Side-chain substitutions in a minibinder against a Guyparkeria DUF1573 protein

The target is a DUF1573 domain-containing protein from Guyparkeria.

Target sequence: MLTLPQTASAAPADREATFKAEVSALSPDELPLQQGMAHGNVAQGDALSVMVISSRVDATRLRIHAGLFFTSVVAGCACTNDPTPMNDEPEYVEVEFEIDRRDGAARVRLLETDG

Starting binder, the first reference: SRYLIQRVADIMRSFLEDLVRRVGGYRFELERKGNSVFVELFRKGESEPVIIMTMTLDGKRLTAEMTVYSPEVRFLRKFLRAVVNALQEEVENN

This is the structural model for those sequences.
Amino acid sequence: MLTLPQTASAAPADREATFKAEVSALSPDELPLQQGMAHGNVAQGDALSVMVISSRVDATRLRIHAGLFFTSVVAGCACTNDPTPMNDEPEYVEVEFEIDRRDGAARVRLLETDG
Amino acid sequence: SRYLIQRVADIMRSFLEDLVRRVGGYRFELERKGNSVFVELFRKGESEPVIIMTMTLDGKRLTAEMTVYSPEVRFLRKFLRAVVNALQEEVENN
Repeated sequence: MLTLPQTASAAPADREATFKAEVSALSPDELPLQQGMAHGNVAQGDALSVMVISSRVDATRLRIHAGLFFTSVVAGCACTNDPTPMNDEPEYVEVEFEIDRRDGAARVRLLETDG
Repeated sequence: SRYLIQRVADIMRSFLEDLVRRVGGYRFELERKGNSVFVELFRKGESEPVIIMTMTLDGKRLTAEMTVYSPEVRFLRKFLRAVVNALQEEVENN
């Protein structure tokens, strides 16, 4: 179960920094990196970088539109018997976090882009 | 107004500085002329842009035109569109 309790309770002035720190501390498997990557077939979360694009708040929910920068690799290609190290590919996906302000229960979904 | 277009330029510059810090191998140029902001994105070491974008402010309506020259930089287009959308909201609420 995904939770962001520090973000849920943060004052407005601290919310963005708190969100970035909490999301960066998640296991990469809790984020839709594998589902959203465009270039490789194995997402790498060790250099994940989180950017807040916008946020909205109401009485019970906090919704954060974030950009996730990460890298991927193309793993398992042995077509040429080439020992060249795999190169990281730049990846960027957008997500929406919906966070219950009462307890920090959170869901993350991958946002589709237009076209 | 020129305060609003300058605010647009400053915000876009901040996002672009953050982008190139996070994603290696790119650089940008940004220039405001009158009510427009011109953005060019380049691969480092190249003189031809991979993306050009012009944002123009007319009253409280911000419009953007973007040309992407390589499909490999489509993720940059996604990022820029997200920033433009956020800027359109900022302009409308100011």

All structures and effects on binding described here are computational predictions, not measurements.

1. The binder containing phenylalanine 15 to leucine is predicted to bind about as tightly as the reference. On the binder's first helix, Phe15 rests against target Met51 and Ile53, whereas leucine only grazes Met51 and Val52. Binder Leu19 gains contact with Met51, while binder Arg22 loses hydrogen bonds to target Ser49 and the Val50 backbone. The new packing may offset the losses, and the substitution is not kept.

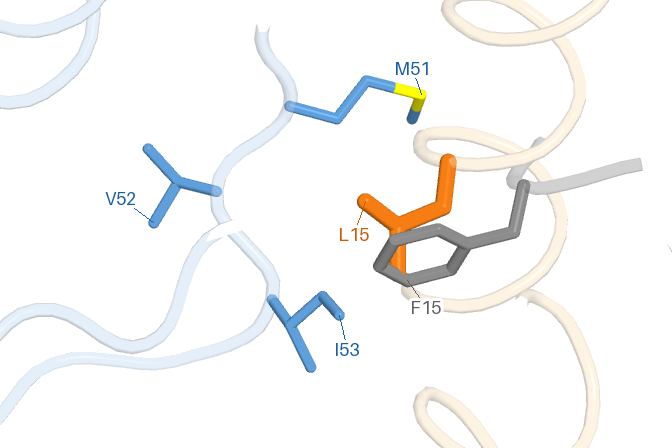
Phenylalanine 15 to leucine, with the old side chain gray, the new one orange, and target Met51, Val52 and Ile53 blue. The close-ups each come from a single predicted structure, whose polar contacts are dashed; a bond that most other predictions lack is treated as absent in the text.

2. If phenylalanine 15 to aspartate, alanine 82 to valine and alanine 86 to serine are applied together, predicted binding drops sharply. In the reference, both alanines lie on the second helix and brush target Ile53. The variant has no reliable placement on the target. A carboxylate may suit the nonpolar surface under binder Phe15 poorly, but the three effects cannot be separated.

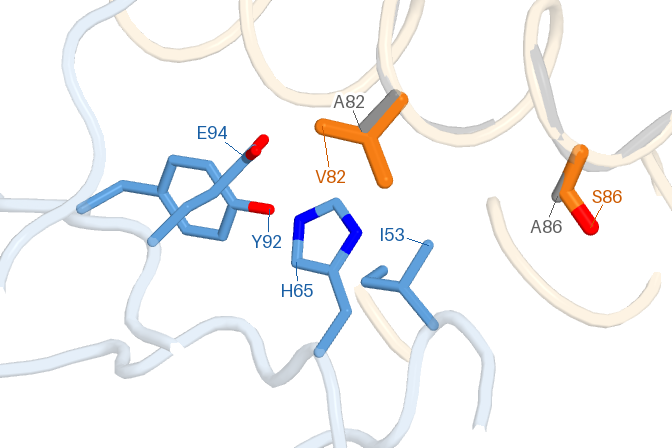
Alanine 82 to valine and alanine 86 to serine, overlaid on the reference pose near target Ile53, His65, Tyr92 and Glu94.

3. Given lysine 78 to isoleucine, the variant is expected to fall far short of the reference. Lys78 extends from the second helix to lie against target Tyr92 and Thr113. With isoleucine the bound arrangement is uncertain, though a short, branched, uncharged side chain is plausibly a poor substitute for lysine's flexible reach.

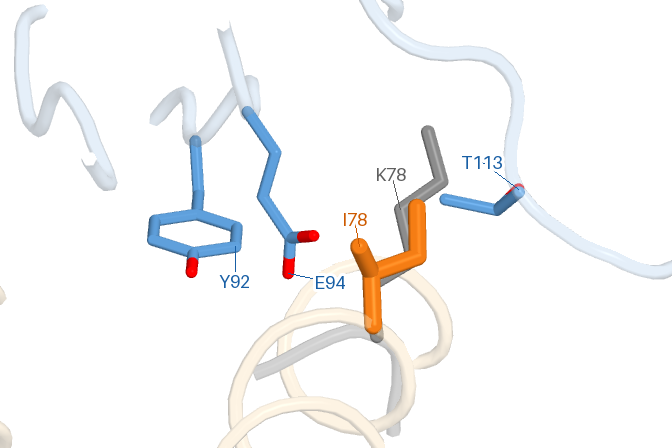
Lysine 78 to isoleucine, overlaid on the reference pose beside target Tyr92, Glu94 and Thr113.

4. The sequence containing phenylalanine 75 to methionine, lysine 78 to asparagine and phenylalanine 79 to leucine is predicted to bind more loosely. All three original second-helix residues touch target Tyr92, with Phe75 also meeting target Pro90 and Phe79 meeting target Met51 and Phe69. The new contacts are unresolved. Lost aromatic packing may contribute, although no single substitution can be blamed.

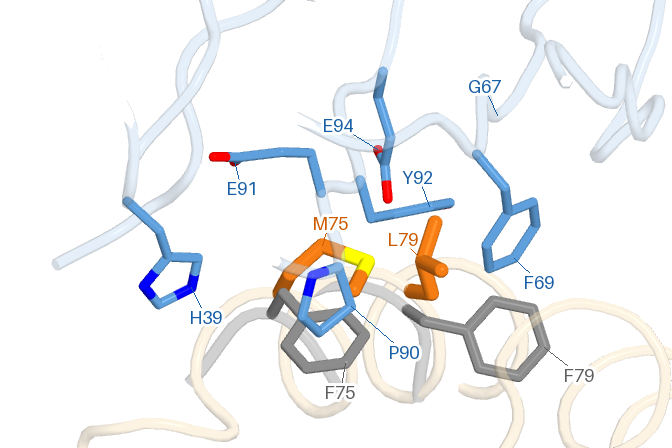
Phenylalanine 79 to leucine and phenylalanine 75 to methionine, overlaid on the reference pose near target Phe69, Pro90 and Tyr92.

5. If aspartate 18 to serine is applied, modelled binding goes down. Asp18, on the first helix, leans on target Met51. Serine may be too short to do the same, but the variant gives no dependable complex in which to check this.

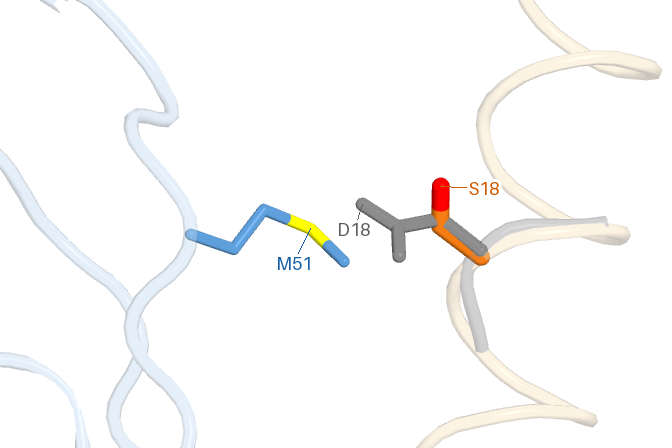
Aspartate 18 to serine, overlaid on the reference pose beside target Met51.

6. Given phenylalanine 15 to isoleucine, aspartate 18 to leucine and lysine 78 to serine, the variant is expected to trail the reference by a wide margin. The replaced residues meet target Met51 and Ile53 from one helix and target Tyr92 and Thr113 from the other. Disturbing both helices may explain why no clear binding mode emerges.

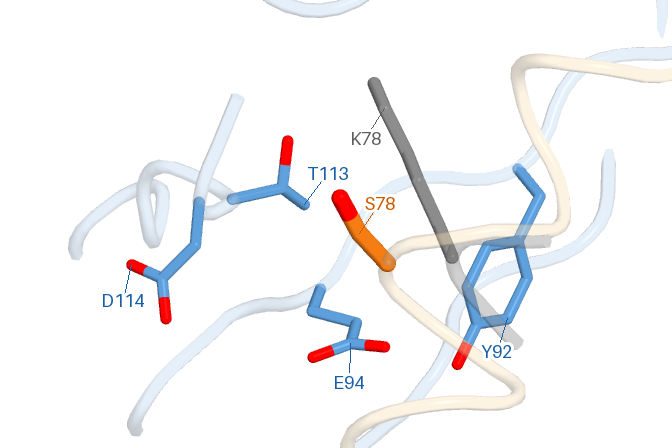
Lysine 78 to serine, overlaid on the reference pose near target Tyr92, Glu94 and Thr113.

7. The sequence containing alanine 82 to methionine is predicted to bind much more loosely. Binder Ala82 sits just within reach of target Ile53, His65, Tyr92 and Glu94. The variant cannot be placed with confidence, and a likely reason is that this space is too tight for methionine.

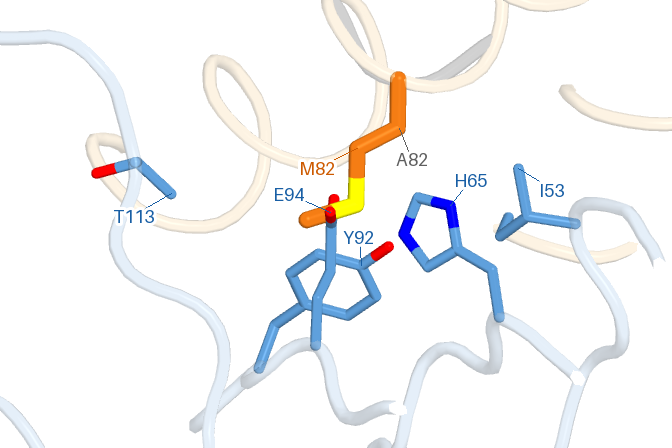
Alanine 82 to methionine, overlaid on the reference pose among target Ile53, His65, Tyr92 and Glu94.

8. If phenylalanine 15 to lysine is applied, predicted binding rises greatly. Lysine gives up the ring's contact with target Met51 but still lies against Ile53, and it adds a salt bridge to target Glu16 and a hydrogen bond to the Val52 backbone. Elsewhere, binder Ala82 settles onto Ile53, and binder Arg22 trades its earlier hydrogen bonds for a backbone one with target Ser49. Lysine probably succeeds by offering both a nonpolar stem and a charged tip, even though binder Asp18 now lies near the like charge of Glu16. This variant becomes the reference.

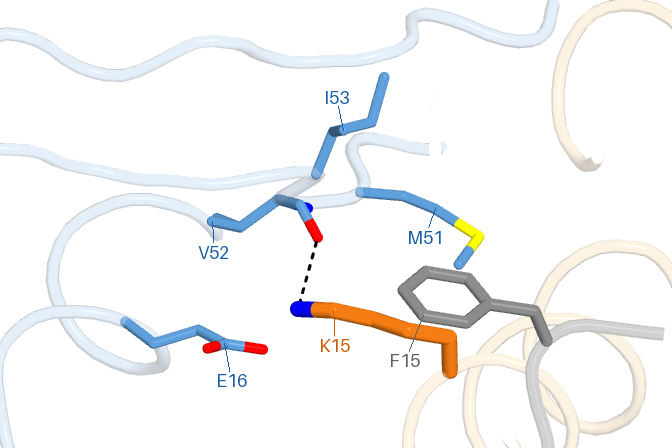
Phenylalanine 15 to lysine, with target Glu16, Met51, Val52 and Ile53.

9. Given lysine 15 to glycine, arginine 22 to leucine and phenylalanine 75 to lysine, the variant is expected to fall far below the reference. Glycine cannot reach target Glu16, and the other substitutions replace side chains resting on target Met51 and on Phe69, Pro90 and Tyr92. No trustworthy complex results, and each substitution's share is unknown.

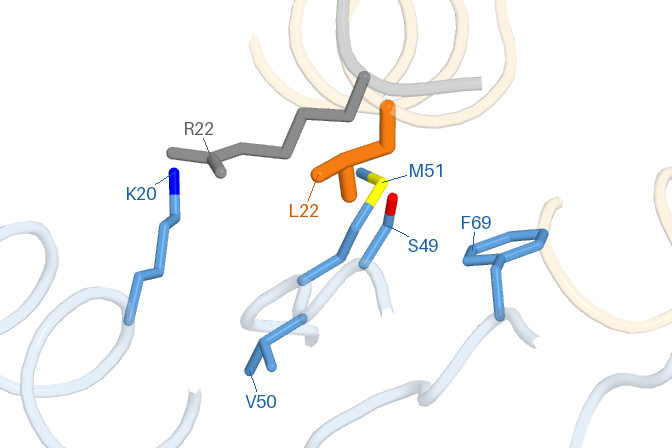
Arginine 22 to leucine, overlaid on the reference pose near target Lys20, Ser49 and Met51.

10. The sequence containing lysine 33 to glutamate is predicted to bind with essentially unchanged tightness. This position lies on the binder's first strand, where neither residue makes lasting contact with the target, which probably explains why reversing the charge matters so little. Lys33 stays.

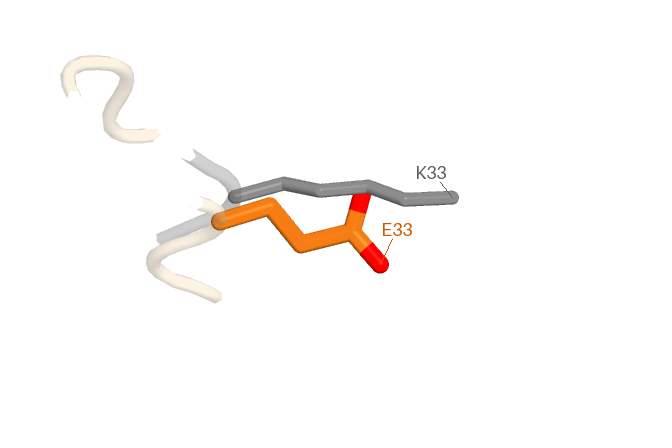
Lysine 33 to glutamate, with no target residue near enough to draw.

11. If leucine 19 to valine, arginine 22 to lysine and alanine 82 to serine are applied, computed binding stays roughly flat. On the first helix, Val19 keeps leucine's contact with target Phe69 and adds Met51, while Lys22 touches target Ser49 and Met51 but lacks arginine's backbone hydrogen bond. Binder Ser82 remains against target Ile53 and gains a hydrogen bond to Glu94. These conservative changes appear to preserve the fit, and none is carried forward.

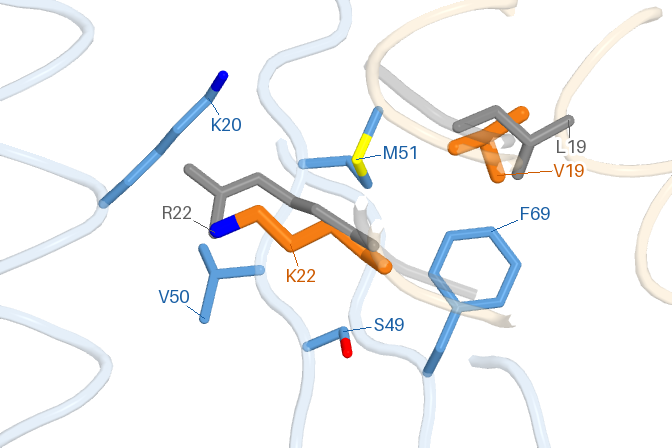
Arginine 22 to lysine and leucine 19 to valine, with target Lys20, Ser49, Met51 and Phe69.

12. Given lysine 15 to tryptophan, the variant is expected to fall far short of the reference. Its contacts cannot be assigned reliably, but a bulky, neutral indole cannot form lysine's salt bridge with target Glu16 and probably forfeits the bond to the Val52 backbone too.

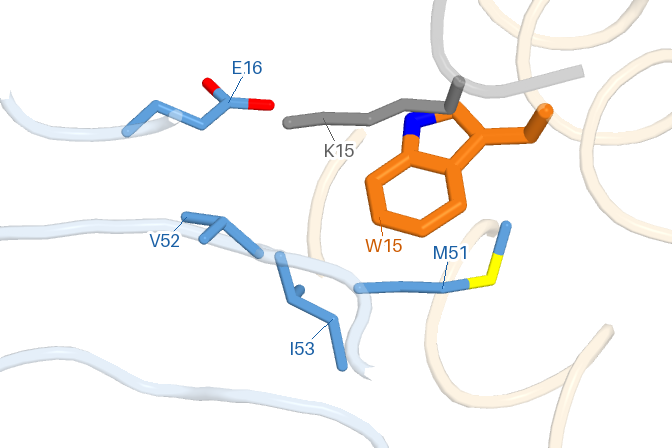
Lysine 15 to tryptophan, with target Glu16, Met51, Val52 and Ile53.

13. The sequence containing phenylalanine 75 to proline is predicted to bind more tightly. Proline keeps contact with target Phe69 and Tyr92 while losing Pro90, and neighbouring binder Leu76 now reaches Phe69. Proline is often tolerated near the start of a helix, and its compact ring may let this one sit more snugly. The variant, carrying Lys15 and Pro75, becomes the reference.

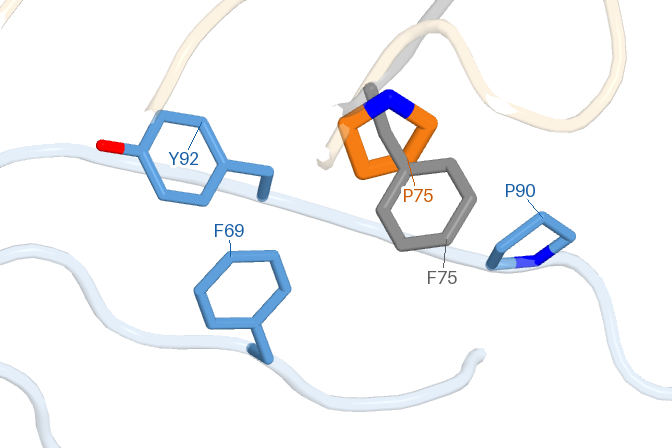
Phenylalanine 75 to proline, with target Phe69, Pro90 and Tyr92.

14. If arginine 22 to tyrosine is applied, predicted binding holds about level. Tyrosine reproduces arginine's packing against target Lys20 and Met51 and its backbone hydrogen bond with Ser49. Removing the positive charge beside Lys20 brings no evident benefit, suggesting that the repulsion costs little. Arg22 is retained.

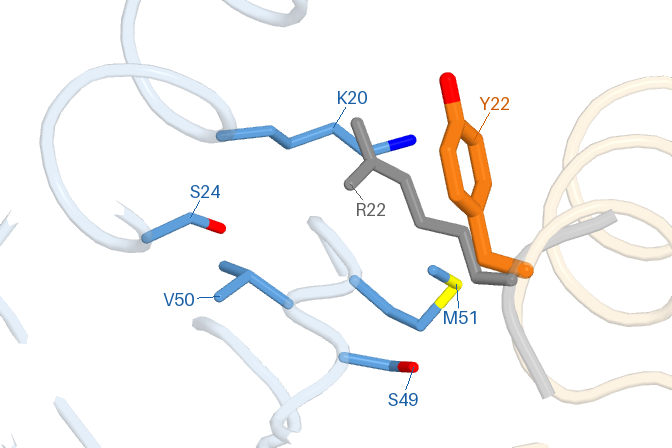
Arginine 22 to tyrosine, with target Lys20, Ser49 and Met51.

15. Given arginine 2 to aspartate, arginine 74 to glutamate and proline 75 to arginine, the variant is expected to surpass the reference. Arg75 keeps proline's contacts with target Phe69 and Tyr92, adds Pro90 and Glu91, and hydrogen-bonds to the backbones of target Phe70 and Glu91, although binder Leu76 leaves Phe69. Positions 2 and 74, on the first and second helices, make no persistent target contact before or after. The contacts point to Arg75, but its effect is not isolated. All three substitutions enter the reference.

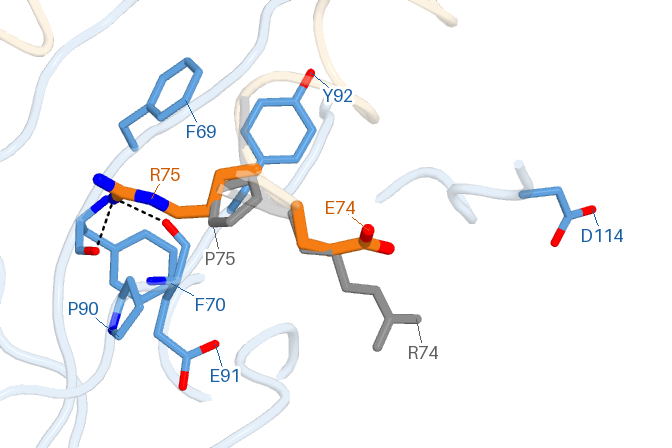
Proline 75 to arginine and arginine 74 to glutamate, with target Phe69, Phe70, Pro90, Glu91 and Tyr92.

16. The sequence containing lysine 15 to tyrosine is predicted to bind far more loosely and is set aside. Lys15 engages target Glu16 and the Val52 backbone, whereas the tyrosine variant has no well-defined placement. As with tryptophan, an aromatic ring seems unable to replace the charged amine.

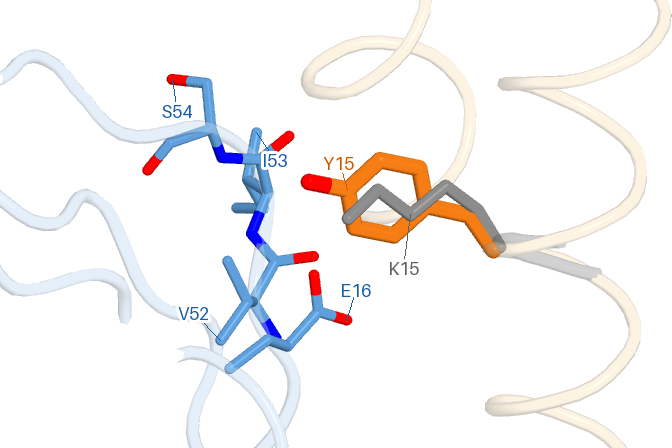
Lysine 15 to tyrosine, overlaid on the reference pose near target Glu16, Val52 and Ile53.

The best design overall is variant 15, which differs from the start by Asp2, Lys15, Glu74 and Arg75. It has a confidently modelled interface and is predicted to bind far better than the starting binder.

Final sequence: SDYLIQRVADIMRSKLEDLVRRVGGYRFELERKGNSVFVELFRKGESEPVIIMTMTLDGKRLTAEMTVYSPEVERLRKFLRAVVNALQEEVENN

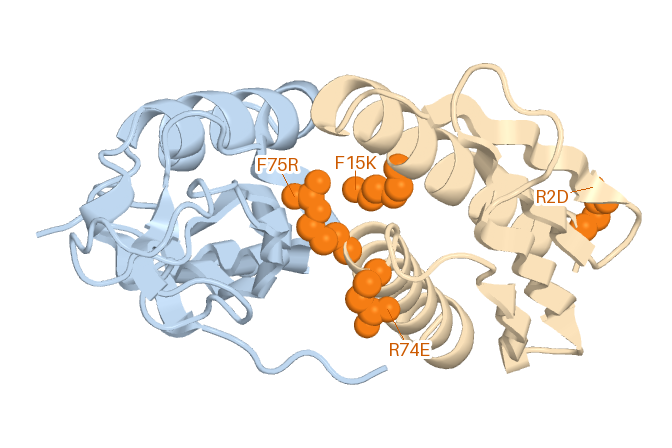
The final complex, with the target pale blue, the binder pale orange, and side chains that differ from the start as orange spheres.

For this target, the predictions favor two helices that cover its Met51, Ile53, Phe69 and Tyr92, with polar anchors around that largely nonpolar patch. Binder Leu19, Val23 and Phe79 supply hydrophobic packing. The clearest preference is for lysine at binder position 15, paired with target Glu16 and the Val52 backbone. At position 75, proline is favored over phenylalanine, and arginine bonded to the target backbone does better still, at least alongside Asp2 and Glu74.

The predictions also favor keeping binder Lys78 against target Tyr92, a small residue at position 82 against target Ile53, and binder Asp18, which forms a salt bridge with target Lys20 in the final design. Position 22 is more permissive, accepting tyrosine and, in combination, lysine. The choices to avoid are aromatic residues in place of Lys15, serine at 18, isoleucine at 78 and a side chain as large as methionine at 82.